User: The target is a PTS EIIA type-4 domain-containing protein from Sulfobacillus: MTGILLVSHSKQLAEGLAQLLHGVAGEDLLIETVGGMKTLGVDATMVLEGVDDLTDLGCTTILIFGDLGSAFLAAETARDLMQGSVDIRVVDAPFVEGSLAACMVLSMGSSAEEAITAAEEAYQIRKR

The starting nanobody, numbered sequentially along the chain, is: EVQLVESGGGLVQAGGSLRLSCVASGITLDDGIIAWYRQPPGNERDWVATIFKGRTGYADSVKGRFTVSRDNAKNTLYLQMNSLEPEDTATYYCWDYSNNIWGQGTLVTVSS

All structures and binding changes here are computed predictions, not observations.

What is the expected binding outcome of D30E?

Reply: Probably greatly diminished binding. The binder's D30, in CDR1, has no stable contact with the target, yet this mutant cannot be placed reliably. Glutamate keeps the charge and adds only one methylene, so the contacts don't explain the loss. The starting sequence remains the working design.

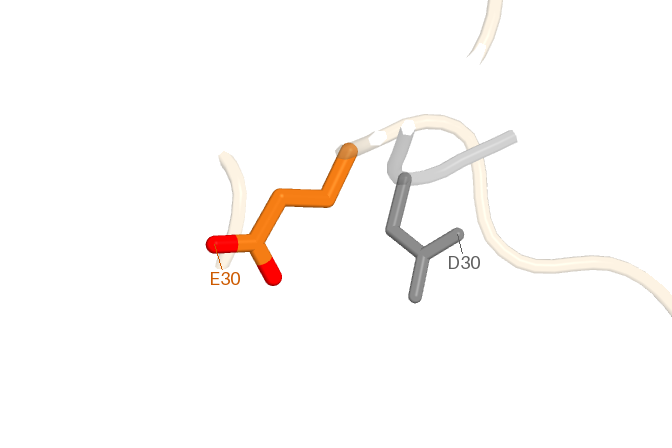
D30E is shown with the old side chain gray and the new one orange; target residues would be blue, but none is close enough to draw. In every panel, a dashed line is a polar contact in that particular model; only those that persist from model to model count as bonds in the text.

User: What's T50W/F52Y/R55W/W95Y likely to do to binding?

Reply: Likely diminish it sharply, with no dependable model of the complex. In CDR2, T50 lies against the target's L81 and hydrogen-bonds to its backbone, F52 covers the target's T45, L48, E49 and M82, and R55 forms salt bridges with the target's D52 and D56. W95, in CDR3, also meets L81. Extra bulk and the lost positive charge are plausible problems, but no one substitution can be blamed.

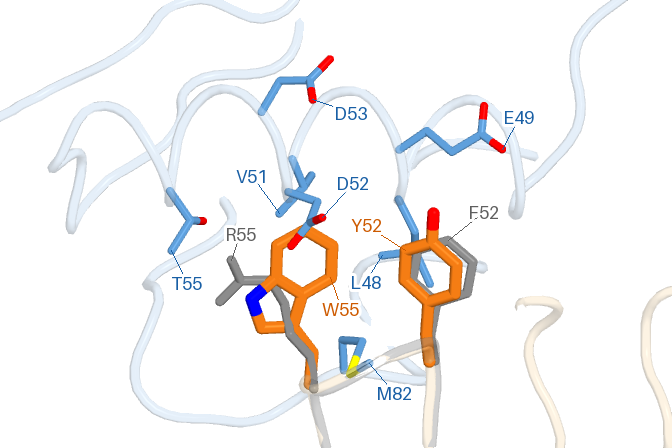
F52Y and R55W are laid onto the earlier pose, near target residues including L48, E49, D52 and M82.

User: Does T50I alone help or hurt?

Reply: It is predicted to hurt badly, leaving the binding mode uncertain. Isoleucine replaces threonine's hydroxyl with a larger hydrocarbon branch. That removes the hydrogen bond and may crowd the target's L81, suggesting that a more hydrophobic residue is of little use here without room for it.

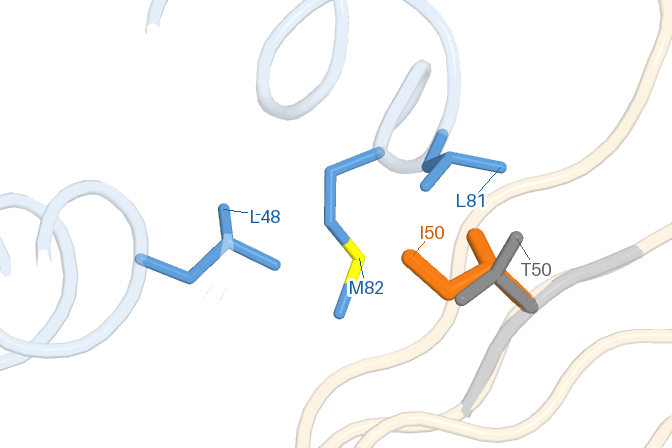
T50I is laid onto the earlier pose, beside target residues L48, L81 and M82.

User: Summarise the binding consequence of T50E/F52N for the target.

Reply: Much reduced binding is predicted, and no convincing pose emerges. Glutamate would put a longer, charged side chain against the target's L81, while asparagine would withdraw the aromatic ring from its L48 and M82. Either could disrupt this largely nonpolar patch.

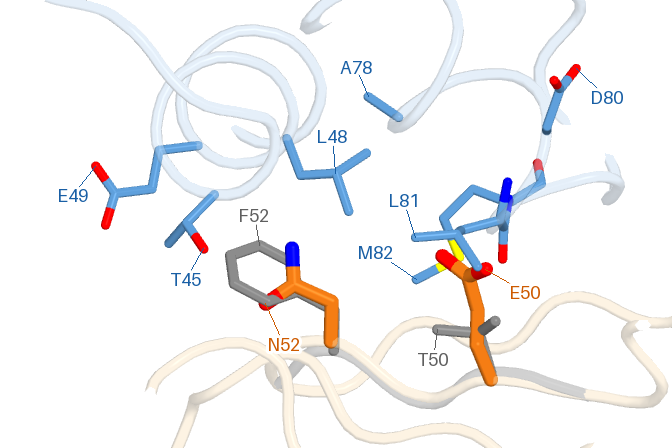
T50E and F52N are overlaid on the earlier pose, with target residues including L48, E49, L81 and M82.

User: If K53R/S98A went into the binder, would the complex be more or less stable?

Reply: More stable, by prediction. K53, in CDR2, only grazes the target's E49 and D52, whereas R53 forms salt bridges with both. Arginine's broad guanidinium group is well suited to spanning neighboring carboxylates. In CDR3, S98 brushes the target's T45, and A98 makes no lasting contact. The salt bridges are the likelier cause, although neither substitution is tested alone. Both enter the working design.

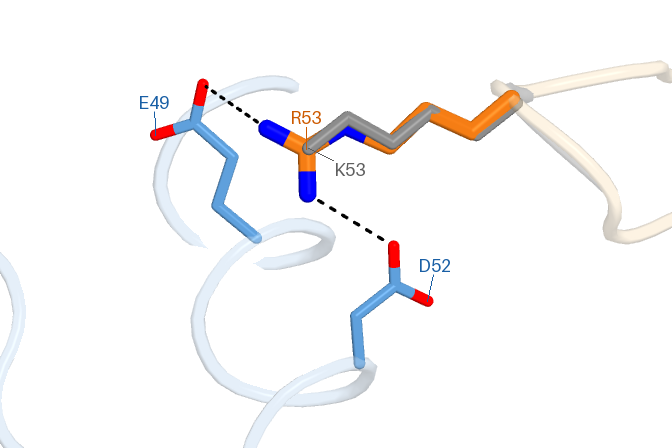
K53R is shown with the target's E49 and D52.

User: Hypothetically, would F52I/R53S make this binder worse or better?

Reply: Far worse, in the model, which no longer settles on a pose. Serine is too short and lacks the charge to keep R53's salt bridges. Isoleucine trades the flat F52 ring, resting on the target's T45, L48 and E49, for a smaller branched shape. Both may contribute.

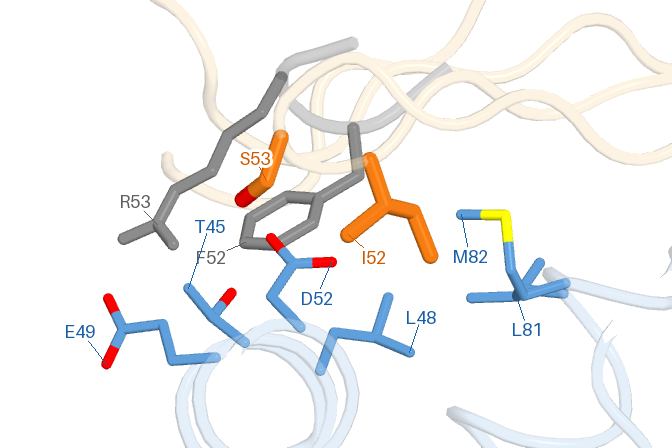
F52I and R53S are laid onto the earlier pose, near target residues including T45, L48, E49 and D52.

User: What binding outcome is expected for T28I/G32R/I34T/N100D?

Reply: Probably much weaker binding, with the nanobody's placement unresolved. None of these residues, three in CDR1 and N100 in CDR3, steadily touches the target, so the contacts give no explanation. Altered loop shape is one possibility, since glycine allows backbone angles that arginine disfavors.

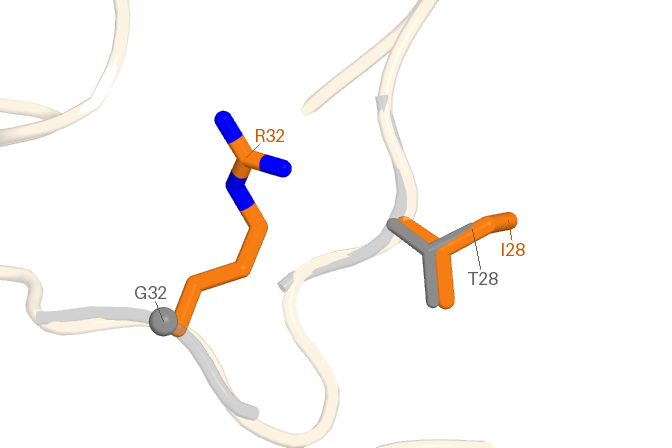
T28I and G32R are overlaid on the earlier pose, with no target residue near enough to draw.

User: What's G57V/Y97W likely to do?

Reply: Likely cut binding severely; no trustworthy complex is found. G57, in CDR2, skims the target's L81, M82 and Q83, where valine may not fit. Y97, in CDR3, sits against the target's D43 and A44 and hydrogen-bonds to the A44 backbone. Tryptophan is larger and lacks tyrosine's hydroxyl. Their separate effects are unknown.

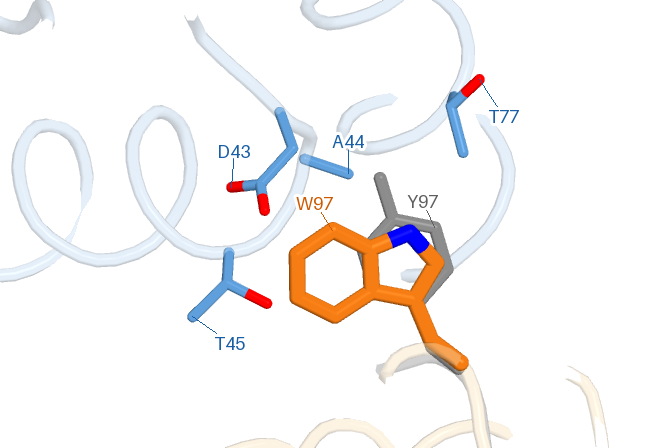
Y97W is laid onto the earlier pose, beside the target's D43, A44, T45 and T77.

User: Does F52L help or hurt?

Reply: It is expected to hurt a great deal, and the pose becomes unreliable. Leucine is still hydrophobic, so this single substitution suggests that the surface formed by the target's T45, L48 and E49 needs the reach and flat face of phenylalanine.

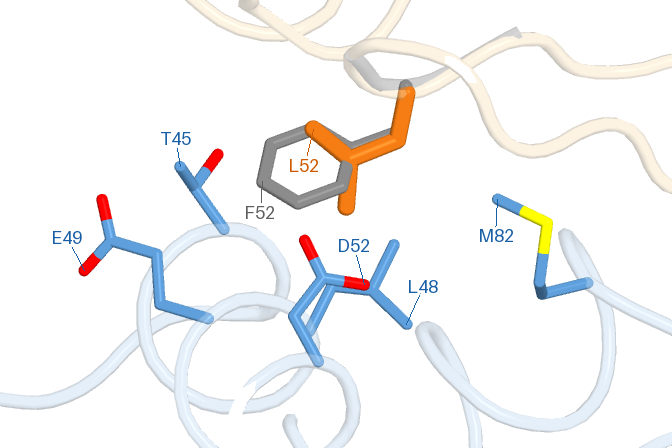
F52L is overlaid on the earlier pose, with target residues including T45, L48, E49 and M82.

User: Summarise the consequence of G54R.

Reply: Enhanced binding is predicted. Neither glycine nor arginine at this CDR2 position holds a contact with the target. The neighboring R55, however, gains a hydrogen bond to the target's T55 and loses its salt bridge with the target's D56. The benefit may be indirect, through loop shape or extra positive charge near an acidic surface. G54R joins the working design.

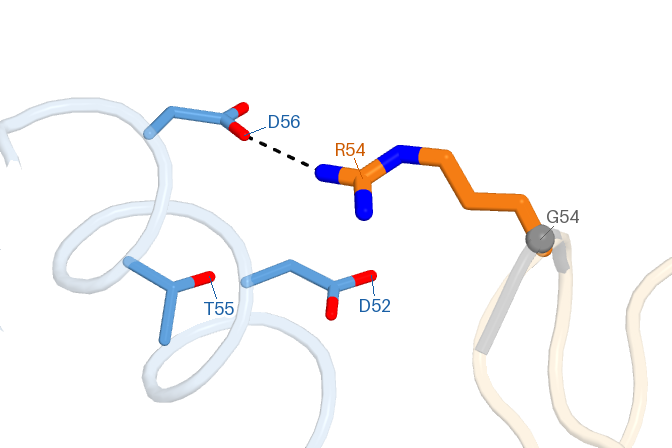
G54R is shown with the target's D52, T55 and D56.

User: With Y97D, would the complex be more or less stable?

Reply: Much less stable, as computed. Aspartate hydrogen-bonds to the target's T45, but gives up tyrosine's contacts with D43 and A44, including the backbone hydrogen bond. The binder's R55 also switches from the target's T55 back to D56. One new polar contact apparently cannot replace the ring, and a negative charge near the target's D43 may add repulsion.

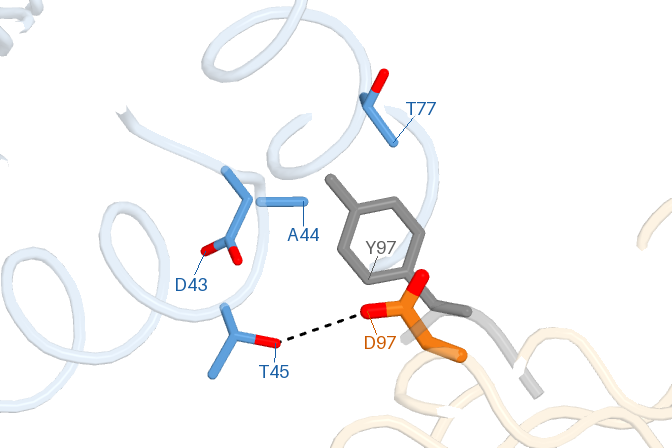
Y97D is shown beside the target's D43, A44, T45 and T77.

User: Would I33F make the binder worse or better?

Reply: Considerably worse, according to the prediction, with no well-defined pose. I33, in CDR1, nestles against the target's A44, T45 and L48. A longer, rigid ring probably overfills that space.

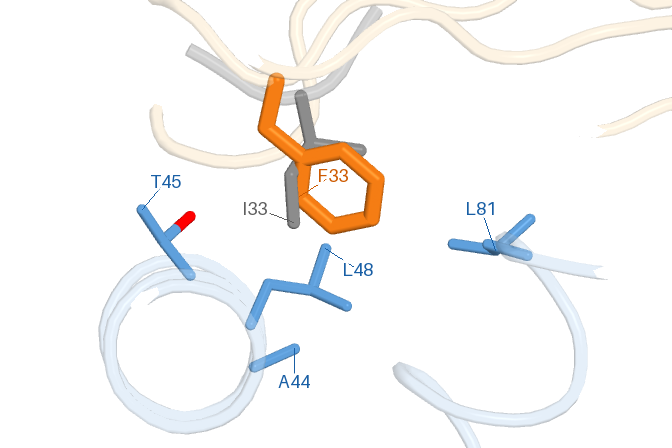
I33F is shown with the target's A44, T45, L48 and L81.

User: What is the expected outcome of R53H/Y97L?

Reply: Probably a large drop in binding. Histidine, shorter and mostly neutral, loses the salt bridges to the target's E49 and D52 and only brushes D52. Leucine meets the target's G41 instead of D43 and A44, without tyrosine's hydrogen bond. The binder's W95 also leaves the target's L81. A new hydrogen bond from the backbone of the binder's T56 to the target's S85 seems too little to compensate.

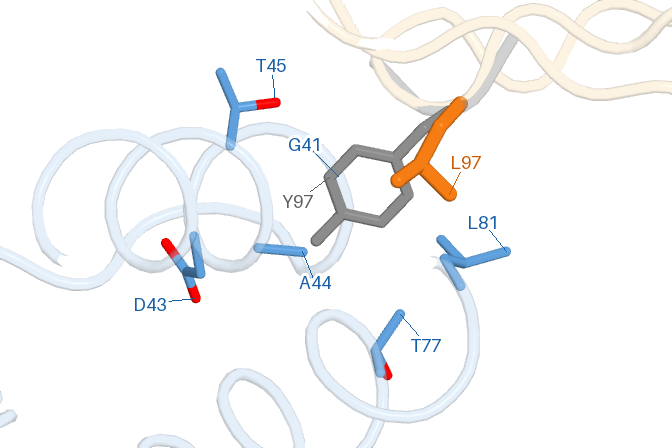
Y97L is shown among target residues including G41, D43, A44 and L81.

User: What's D30E/I34L/T50A/T56K likely to do to binding?

Reply: Likely enhance it. A50 keeps contact with the target's L81, though it loses threonine's hydrogen bond and its contact with M82. That bond thus looks dispensable, and size better explains the earlier results at position 50. E30 and L34 make no regular target contact, and K56, like threonine before it, only skims the target's M82 and S85.

Elsewhere, the binder's framework D60 gains a hydrogen bond to the target's Q83, and R55 now leans on the target's V86 instead of T55, while still hydrogen-bonding to T55. A smaller residue at 50 may let the surfaces settle together, but no substitution can be credited alone. D30E, very unfavorable by itself in the starting design, is tolerated in this setting. All four enter the working design.

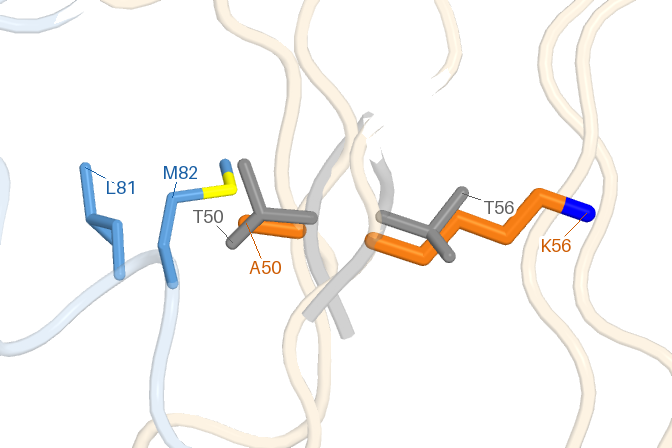
T50A and T56K are shown with the target's L81 and M82.

User: Does A59Y help or hurt?

Reply: Neither, as far as the prediction can tell. A59, in CDR2, just reaches the target's Q83, and tyrosine makes no persistent contact. The binder's D60 loses its hydrogen bond to Q83 and W95 loses contact with the target's L81, which suggests that neither interaction is decisive. The working design keeps A59.

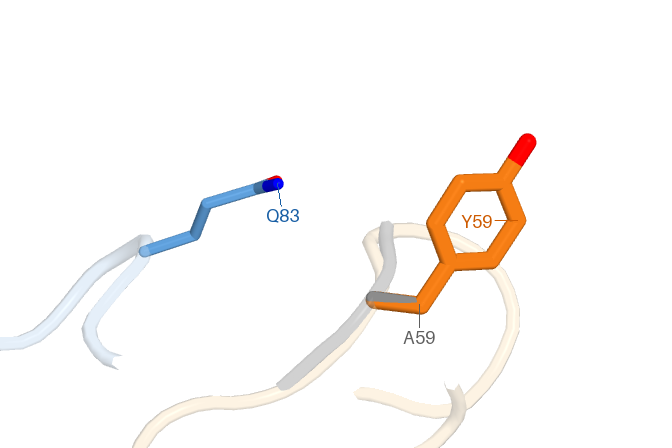
A59Y is shown beside the target's Q83.

User: Summarise the binding consequence of A50W/R55K.

Reply: Strongly reduced binding is predicted, without a credible pose. Tryptophan again puts bulk against the target's L81. R55 forms a salt bridge with the target's D52, hydrogen-bonds to its T55 and lies along M82, S85 and V86. Lysine keeps the charge but may not sustain that network. Crowding at 50 could account for the loss, so lysine's own effect is uncertain.

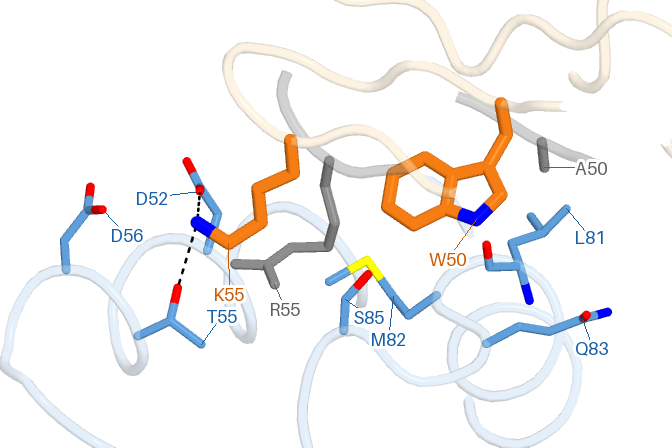
A50W and R55K are shown with target residues including D52, T55, L81 and M82.

User: Would F52N/G57S/Y58H/Y97F make the complex more or less stable?

Reply: Far less stable, in the model, with no clear docking position. F52N removes the ring from the target's L48, E49 and M82, G57S adds a side chain near its L81 to Q83 stretch, and Y97F deletes the hydroxyl that probably bonds to its A44. The binder's Y58 pairs with the target's Q83 backbone to backbone, which histidine could in principle preserve. F52N is a reasonable suspect given F52L, but is not isolated.

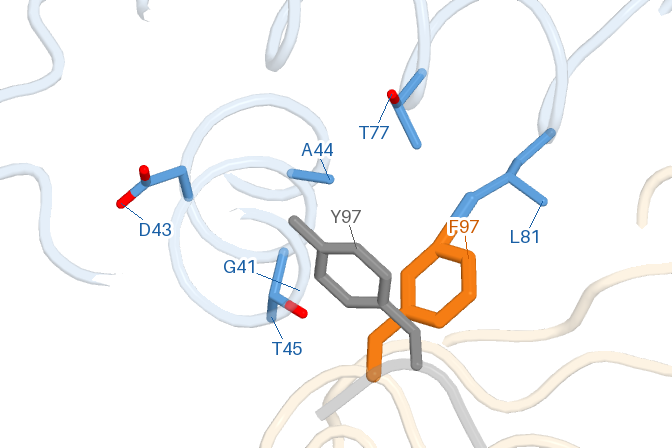
Y97F is shown among target residues including D43, A44, T45 and L81.

User: Which design is best overall?

Reply: The working design, carrying D30E/I34L/T50A/K53R/G54R/T56K/S98A. It has a confidently modelled interface and is predicted to bind far better than the start.

Its sequence is: EVQLVESGGGLVQAGGSLRLSCVASGITLEDGILAWYRQPPGNERDWVAAIFRRRKGYADSVKGRFTVSRDNAKNTLYLQMNSLEPEDTATYYCWDYANNIWGQGTLVTVSS

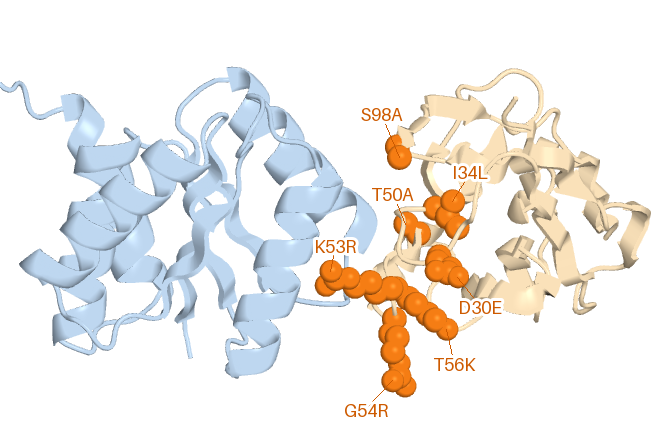
The final complex shows the target in pale blue, the binder in pale orange and the side chains that differ from the start as orange spheres.

User: What does this target want from a binder?

Reply: The predictions favor a close fit over the target's A44, L48, L81 and M82. On the binder, that means isoleucine at 33, a small residue such as alanine at 50, and phenylalanine at 52, with W47 and W95 also meeting L81. Tyrosine is preferred at 97, where it covers the target's D43 and A44 and supplies a hydrogen bond.

At the acidic edge, they favor arginines at 53 and 55, both pairing with the target's D52 in the final model, and another at 54 that seems to act indirectly. The binder's Y58 backbone and D60 hydrogen-bond to the target's Q83, though the D60 bond appears optional.

They disfavor extra bulk at 33 or 50, losing the ring at 52, and aspartate at 97. Removing arginine from 53 or 55, or adding a side chain at 57, also looks risky, although those changes appear only alongside others.